Target, a peptidyl-prolyl cis-trans isomerase from Capnocytophaga canimorsus: MNTYVDSEHGFKYHYIRQNPEATYTAKFGDIVTYTYGITNLEGKTIYEITPTPLVYYVDKEELFYGLRTALKILKENETARFFFPSEIAFGYHGDKNKIGSNQPIIVEVTVLKIEKEEKSTSENQQ

Starting nanobody (VHH): QVQLVESGGGLVQPGGSLRLSCVDSRSDFSKYVSNWYRQAPGKERELVAALLTPSITIYADSVKGRFTISRDNAKNTVYLQMRDLKPEDTAVYYCNLQHRTEVSPSPWGQGTQVTVSS

The site centred on the target's P51–P53 loop and the following strand residues L54, V55 and Y57. The binder's CDR1 and framework Y37 met the loop, while CDR2 lay against target P53, V55 and Y57. CDR3 reached further, to target E61, L63, Y36 and Y47.

All structures and outcomes here are model predictions, and none was measured experimentally. Residues are numbered sequentially along each chain, without an antibody scheme. Edits always refer to the binder, and the template is the best design at that point.

## Mutant 1: N96S, P105E

With these two CDR3 edits, predicted affinity increased over the starting design. Position 96 had no lasting contact with the target before or after. P105 had none either, but E105 rested against target Y47 and formed a salt bridge with target K98, while binder V103 gained contact with target F64. The charge pair is the likeliest explanation, although neither edit was tested alone. This mutant became the template.

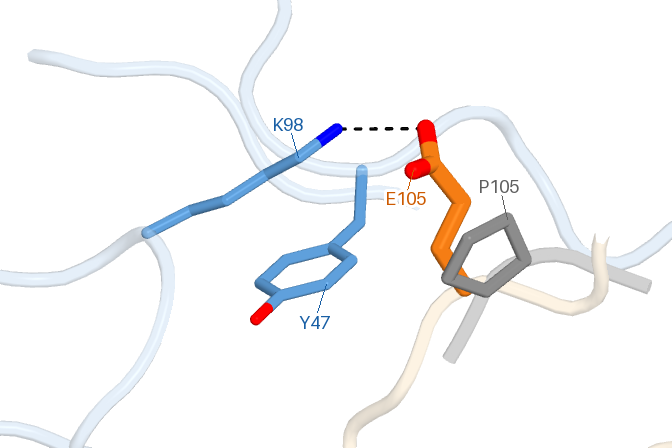
P105E beside target Y47 and K98, with the old side chain gray, the new one orange and target residues blue. In every panel, a dashed line is a polar contact in that particular model; the text counts only contacts that most of the models share.

## Mutant 2: R100H, V103K

The CDR3 pair R100H and V103K scored far below the template. R100 had formed a salt bridge with target E61, and V103 had sat among target Y36, I38, Y47, F64 and F90. The mutant could not be placed reliably. A shorter, mostly neutral histidine would probably lose the bridge, and lysine would bring charge into a hydrophobic patch.

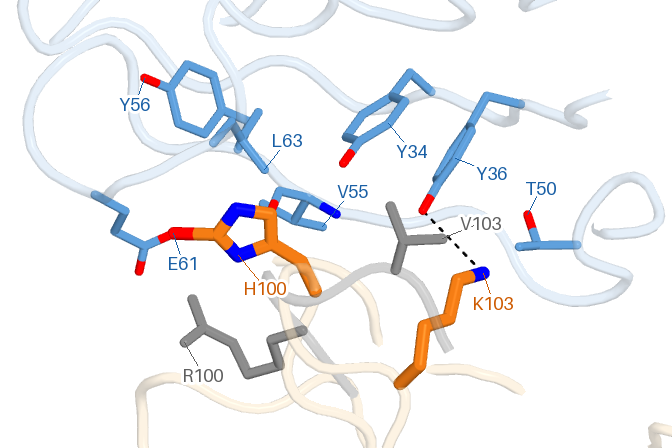
R100H and V103K, with target residues including Y36, V55 and E61.

## Mutant 3: L52F, T53D

Editing CDR2 with L52F and T53D sharply decreased predicted affinity. Both original residues had leaned on target V55, and no dependable pose emerged for their replacements. Phenylalanine may have been too bulky there, or aspartate too polar for a valine neighbour.

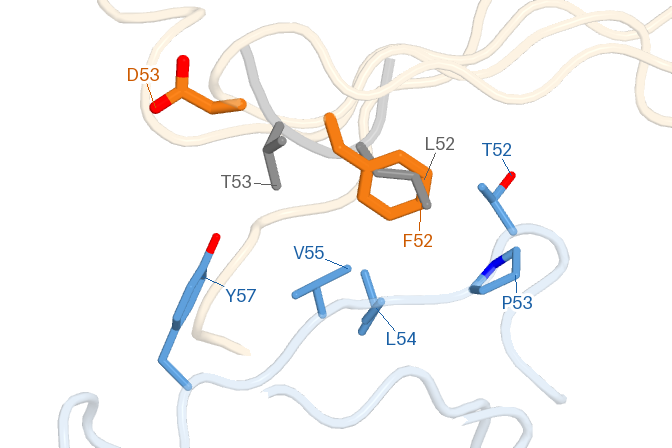
L52F and T53D laid onto the template's pose, near target P53, V55 and Y57.

## Mutant 4: T101Y, E105Y

The mutant carrying T101Y and E105Y in CDR3 came out far behind in the prediction. T101 had touched target E61 and L63, and E105 had paired with target K98. Tyrosine cannot keep that salt bridge, but the new pose was uncertain, so the share of each edit is unknown.

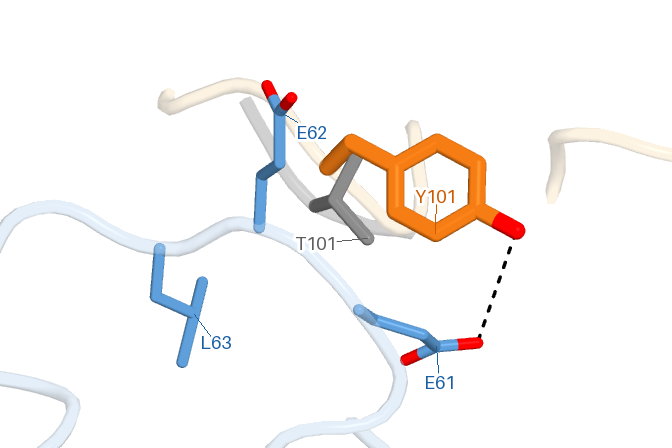
T101Y beside target E61, E62 and L63.

## Mutant 5: Q98Y, R100K

Q98Y and R100K, both in CDR3, gave what was expected to be a weaker binder. In the template, Q98 lay against target L54 and R100 paired with target E61. The mutant's position was unresolved. Keeping a positive charge at 100 did not suffice in this pair, perhaps because arginine's reach mattered or because tyrosine fitted poorly at 98.

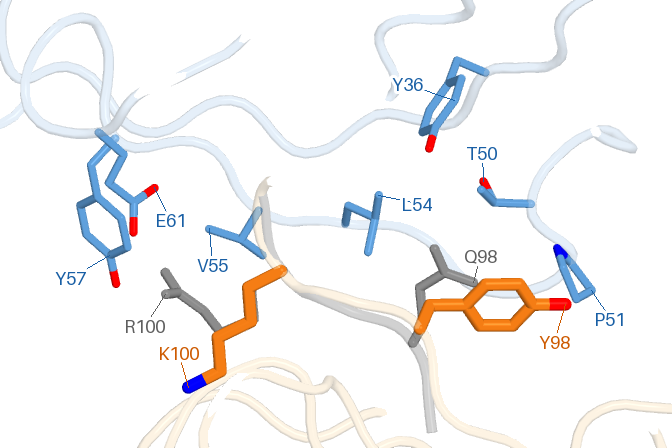
Q98Y and R100K, with target residues including L54, Y57 and E61.

## Mutant 6: E102Y, V103I

The neighbouring CDR3 edits E102Y and V103I scored above the template and were carried forward. E102 had only grazed target Y36, whereas Y102 lightly touched target Y34, Y36, L54 and L63. I103 kept contact with target Y36 and Y47, exchanged target I38, F64 and F90 for T50, and hydrogen-bonded through its backbone to target Y36.

Nearby, binder R100 gained a backbone-to-backbone hydrogen bond with target V55, and binder T101 gained hydrogen bonds to target Y34 and the V55 backbone. Packing was lost between binder T101 and target E61, and between binder E105 and target Y47. The benefit may therefore have come from a better-seated loop as a whole.

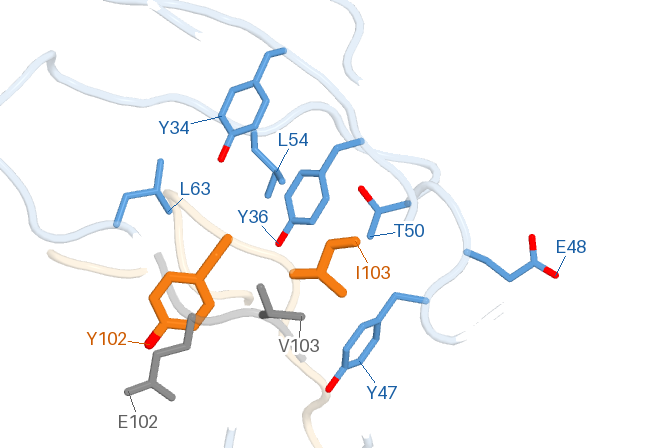
E102Y and V103I, with target residues including Y34, Y36, Y47 and L63.

## Mutant 7: V33I, N35S

With V33I and N35S in CDR1, the mutant came out ahead in the prediction and became the template. V33 had no persistent contact in the previous template, while the longer I33 brushed target T52, P53 and L54. Position 35 only skimmed target T52 in either form. In the framework, Y37 gained a hydrogen bond to the backbone of target T52, and L47 met target P51. Together, the edits may have let this face settle closer to the target loop.

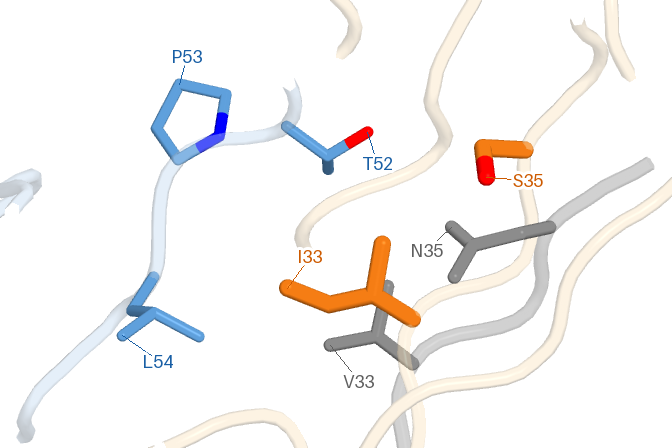
V33I and N35S beside target T52, P53 and L54.

## Mutant 8: R100D, T101S

Predicted affinity decreased greatly with R100D and T101S in CDR3. R100 had engaged target V55, Y57 and E61, and T101 had hydrogen-bonded to target Y34, V55 and E61. The mutant took a different pose, with D100 paired to target K12 and S101 bonded to target H14 and R81. Repulsion between aspartate and target E61 plausibly disfavoured the original arrangement.

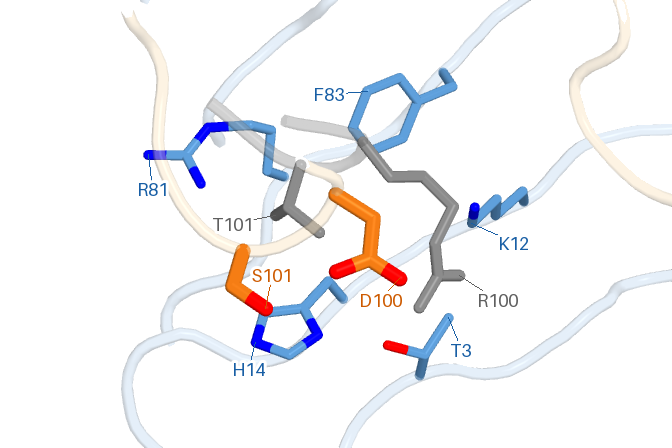
R100D and T101S near target K12, H14 and R81, with the template laid onto the mutant's pose.

## Mutant 9: T101R, Y102A

Combining T101R and Y102A in CDR3 gave what was expected to be a much weaker binder. R101 touched target E61 but made none of threonine's hydrogen bonds, and A102 lost the ring's light contacts. Binder R100 lost its backbone bond to target V55, and binder L47 left target P51 and T52. Although binder I103 gained target F90, the losses suggest a loosening well beyond the edited positions.

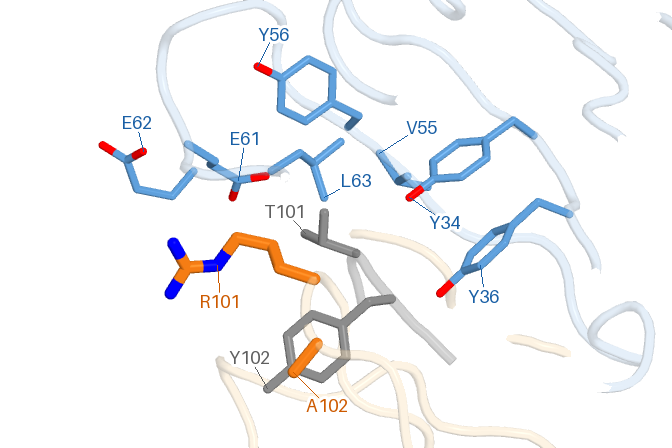
T101R and Y102A, with target residues including Y34, V55, E61 and L63.

## Mutant 10: L52E, I56M

The CDR2 edits L52E and I56M scored far below the template. L52 had packed against target V55, which E52 hardly reached, and M56 lost isoleucine's contacts with target I31 and E115. Binder T53 also came off target V55, and binder Y37 lost its hydrogen bonds to target T52. Branched hydrophobic side chains seem to suit this strand surface, though the two effects cannot be separated.

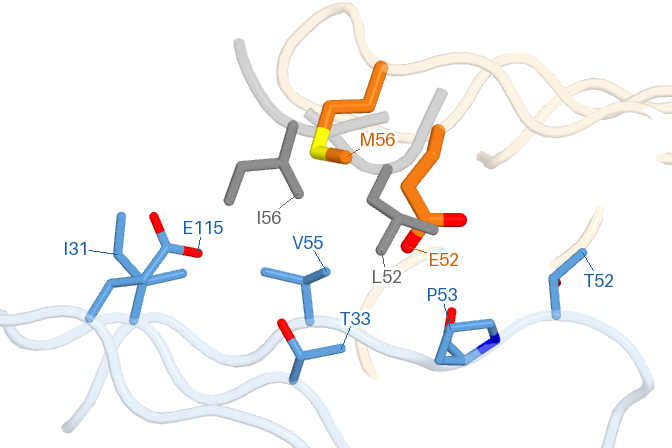
L52E and I56M, with target residues including I31, V55 and E115.

## Mutant 11: I33H, Y102K

I33H in CDR1 and Y102K in CDR3 came out far behind in the prediction. Both original residues had made only light contacts, including with target L54, and the mutant had no trustworthy pose. Those contacts do not explain so large a drop, although polar replacements may be costly beside a leucine.

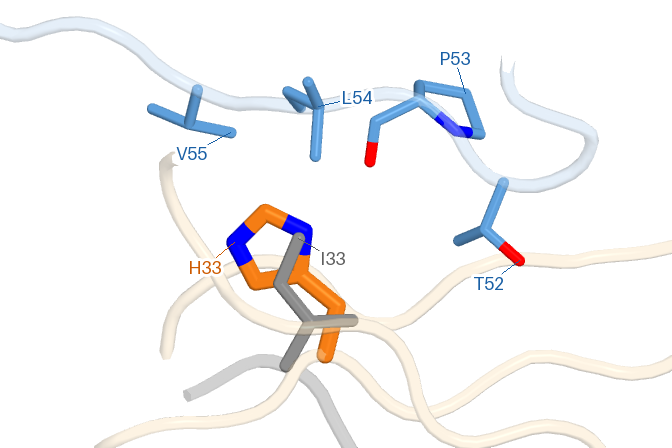
I33H beside target T52, P53, L54 and V55.

## Mutant 12: H99N, T101G

H99N and T101G in CDR3 produced what was expected to be a stronger binder, and both were kept. Position 99 still only grazed target L54. G101 retained the backbone hydrogen bond to target Y34 but gave up threonine's contacts with target V55, E61 and L63.

In exchange, binder Y102 packed against target L63 and hydrogen-bonded to the backbone of target F64, while binder Q98 bonded to target T52. Binder L47 and R100 lost packing against target T52 and V55, respectively. Glycine may have supplied the room or flexibility for Y102 to settle in, though it was not tested alone.

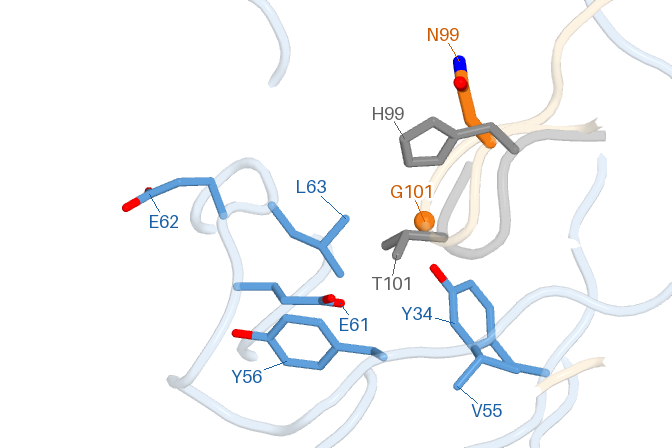
H99N and T101G, with target residues including Y34, V55 and L63.

## Mutant 13: S55M, R100Y

With S55M in CDR2 and R100Y in CDR3, predicted affinity decreased steeply. S55 had scarcely touched target Q125, whereas R100 had engaged target V55, Y57 and E61. No reliable pose was found, but losing the salt bridge seems the likelier cause.

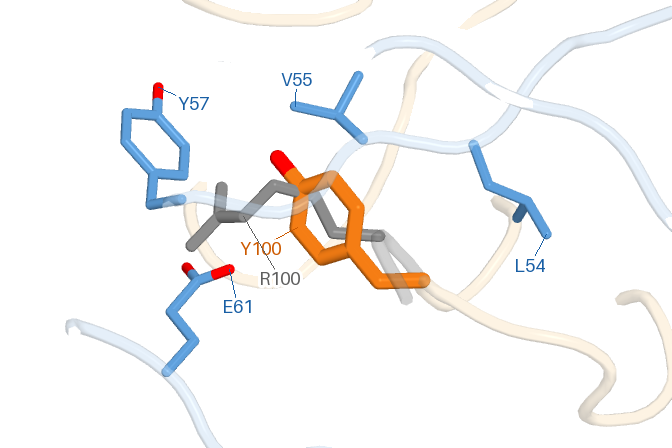
R100Y laid onto the template's pose, near target L54, V55, Y57 and E61.

## Mutant 14: T53G, G101R

Pairing T53G in CDR2 with G101R in CDR3 scored below the template. G53 lost threonine's packing against target V55 and Y57. R101 kept the backbone bond to target Y34, touched target Y56, E61 and L63, and bonded to the backbone of target E62. However, binder I56 lost target E115 and binder Y102 lost target L67. Arginine's added contacts apparently did not offset the losses.

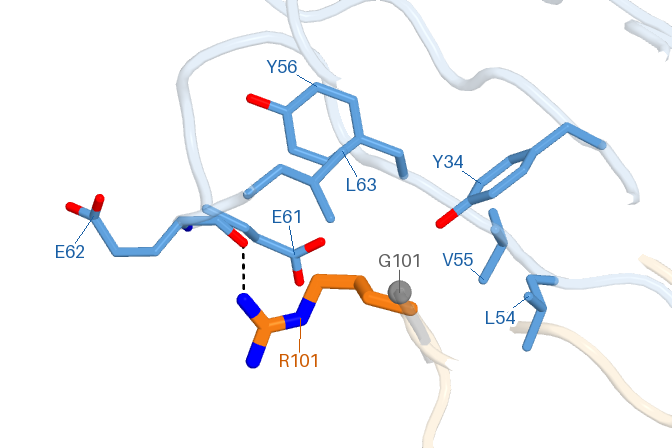
G101R, with target residues including Y34, Y56, E61, E62 and L63.

## Mutant 15: R100Y, Y102L

The CDR3 edits R100Y and Y102L left the mutant far behind in the prediction. Y102 had been nestled among target L63, F64, L67 and F90. The new pose was uncertain, but leucine lacks tyrosine's ring and hydroxyl, and Y100 cannot form a salt bridge with target E61. Either loss could have mattered.

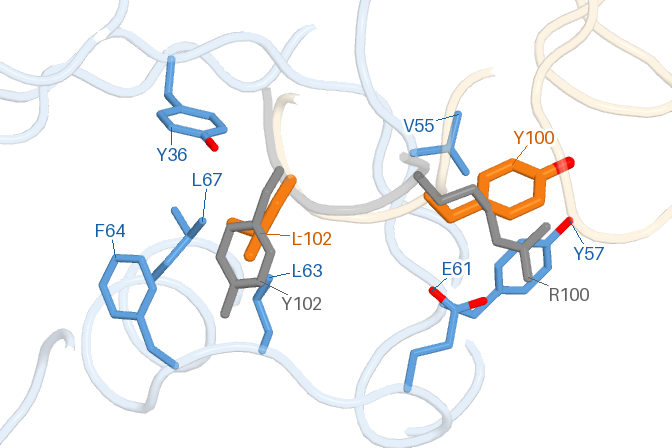
R100Y and Y102L, with target residues including E61, L63, F64 and L67.

## Mutant 16: L52I, G101F

With L52I in CDR2 and G101F in CDR3, the mutant was expected to be a far weaker binder. L52 had rested on target P53 and V55, and G101 had bonded to target Y34. The mutant could not be placed with confidence. Phenylalanine may have disturbed the loop's shape, or isoleucine's different branching may have spoiled the CDR2 fit.

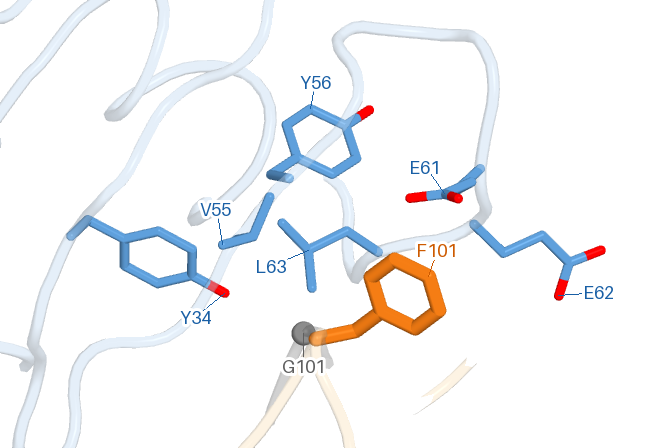
G101F, with target residues including Y34, Y56 and L63.

## The final design

The best design was mutant 12: QVQLVESGGGLVQPGGSLRLSCVDSRSDFSKYISSWYRQAPGKERELVAALLTPSITIYADSVKGRFTISRDNAKNTVYLQMRDLKPEDTAVYYCSLQNRGYISESPWGQGTQVTVSS

It carried V33I, N35S, N96S, H99N, T101G, E102Y, V103I and P105E. It scored far above the start, and its interface was predicted with confidence.

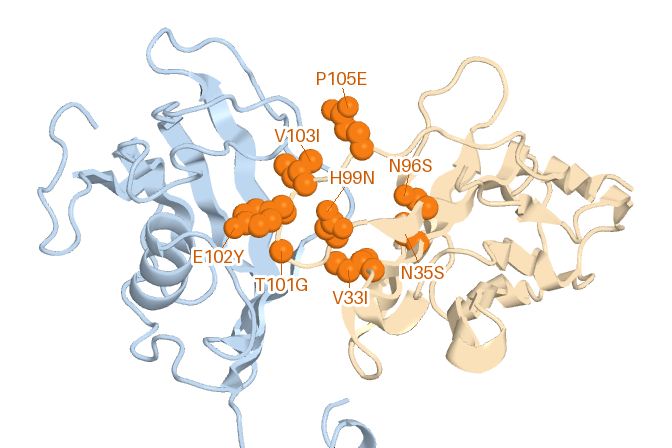
The final complex, with the target pale blue, the binder pale orange and side chains that differ from the start as orange spheres.

The predictions favoured a CDR3 held by backbone hydrogen bonds to target Y34, Y36 and V55, with a charge pair at each end: binder R100 with target E61, and binder E105 with target K98. Between them, they favoured glycine at 101, tyrosine at 102 for the hydrophobic patch around target F64, and isoleucine at 103 against target Y36 and Y47. Along target P51 to Y57, the preferred binder surface was uncharged, with I33, L47, L52, T53 and I58 providing packing, and Y37 and Q98 hydrogen-bonding to target T52.

Because edits came in pairs, these preferences remain inferences. The predictions argued against replacing binder R100 or L52, putting charge at 53, 102 or 103, removing the ring at 102, or placing a large side chain at 101.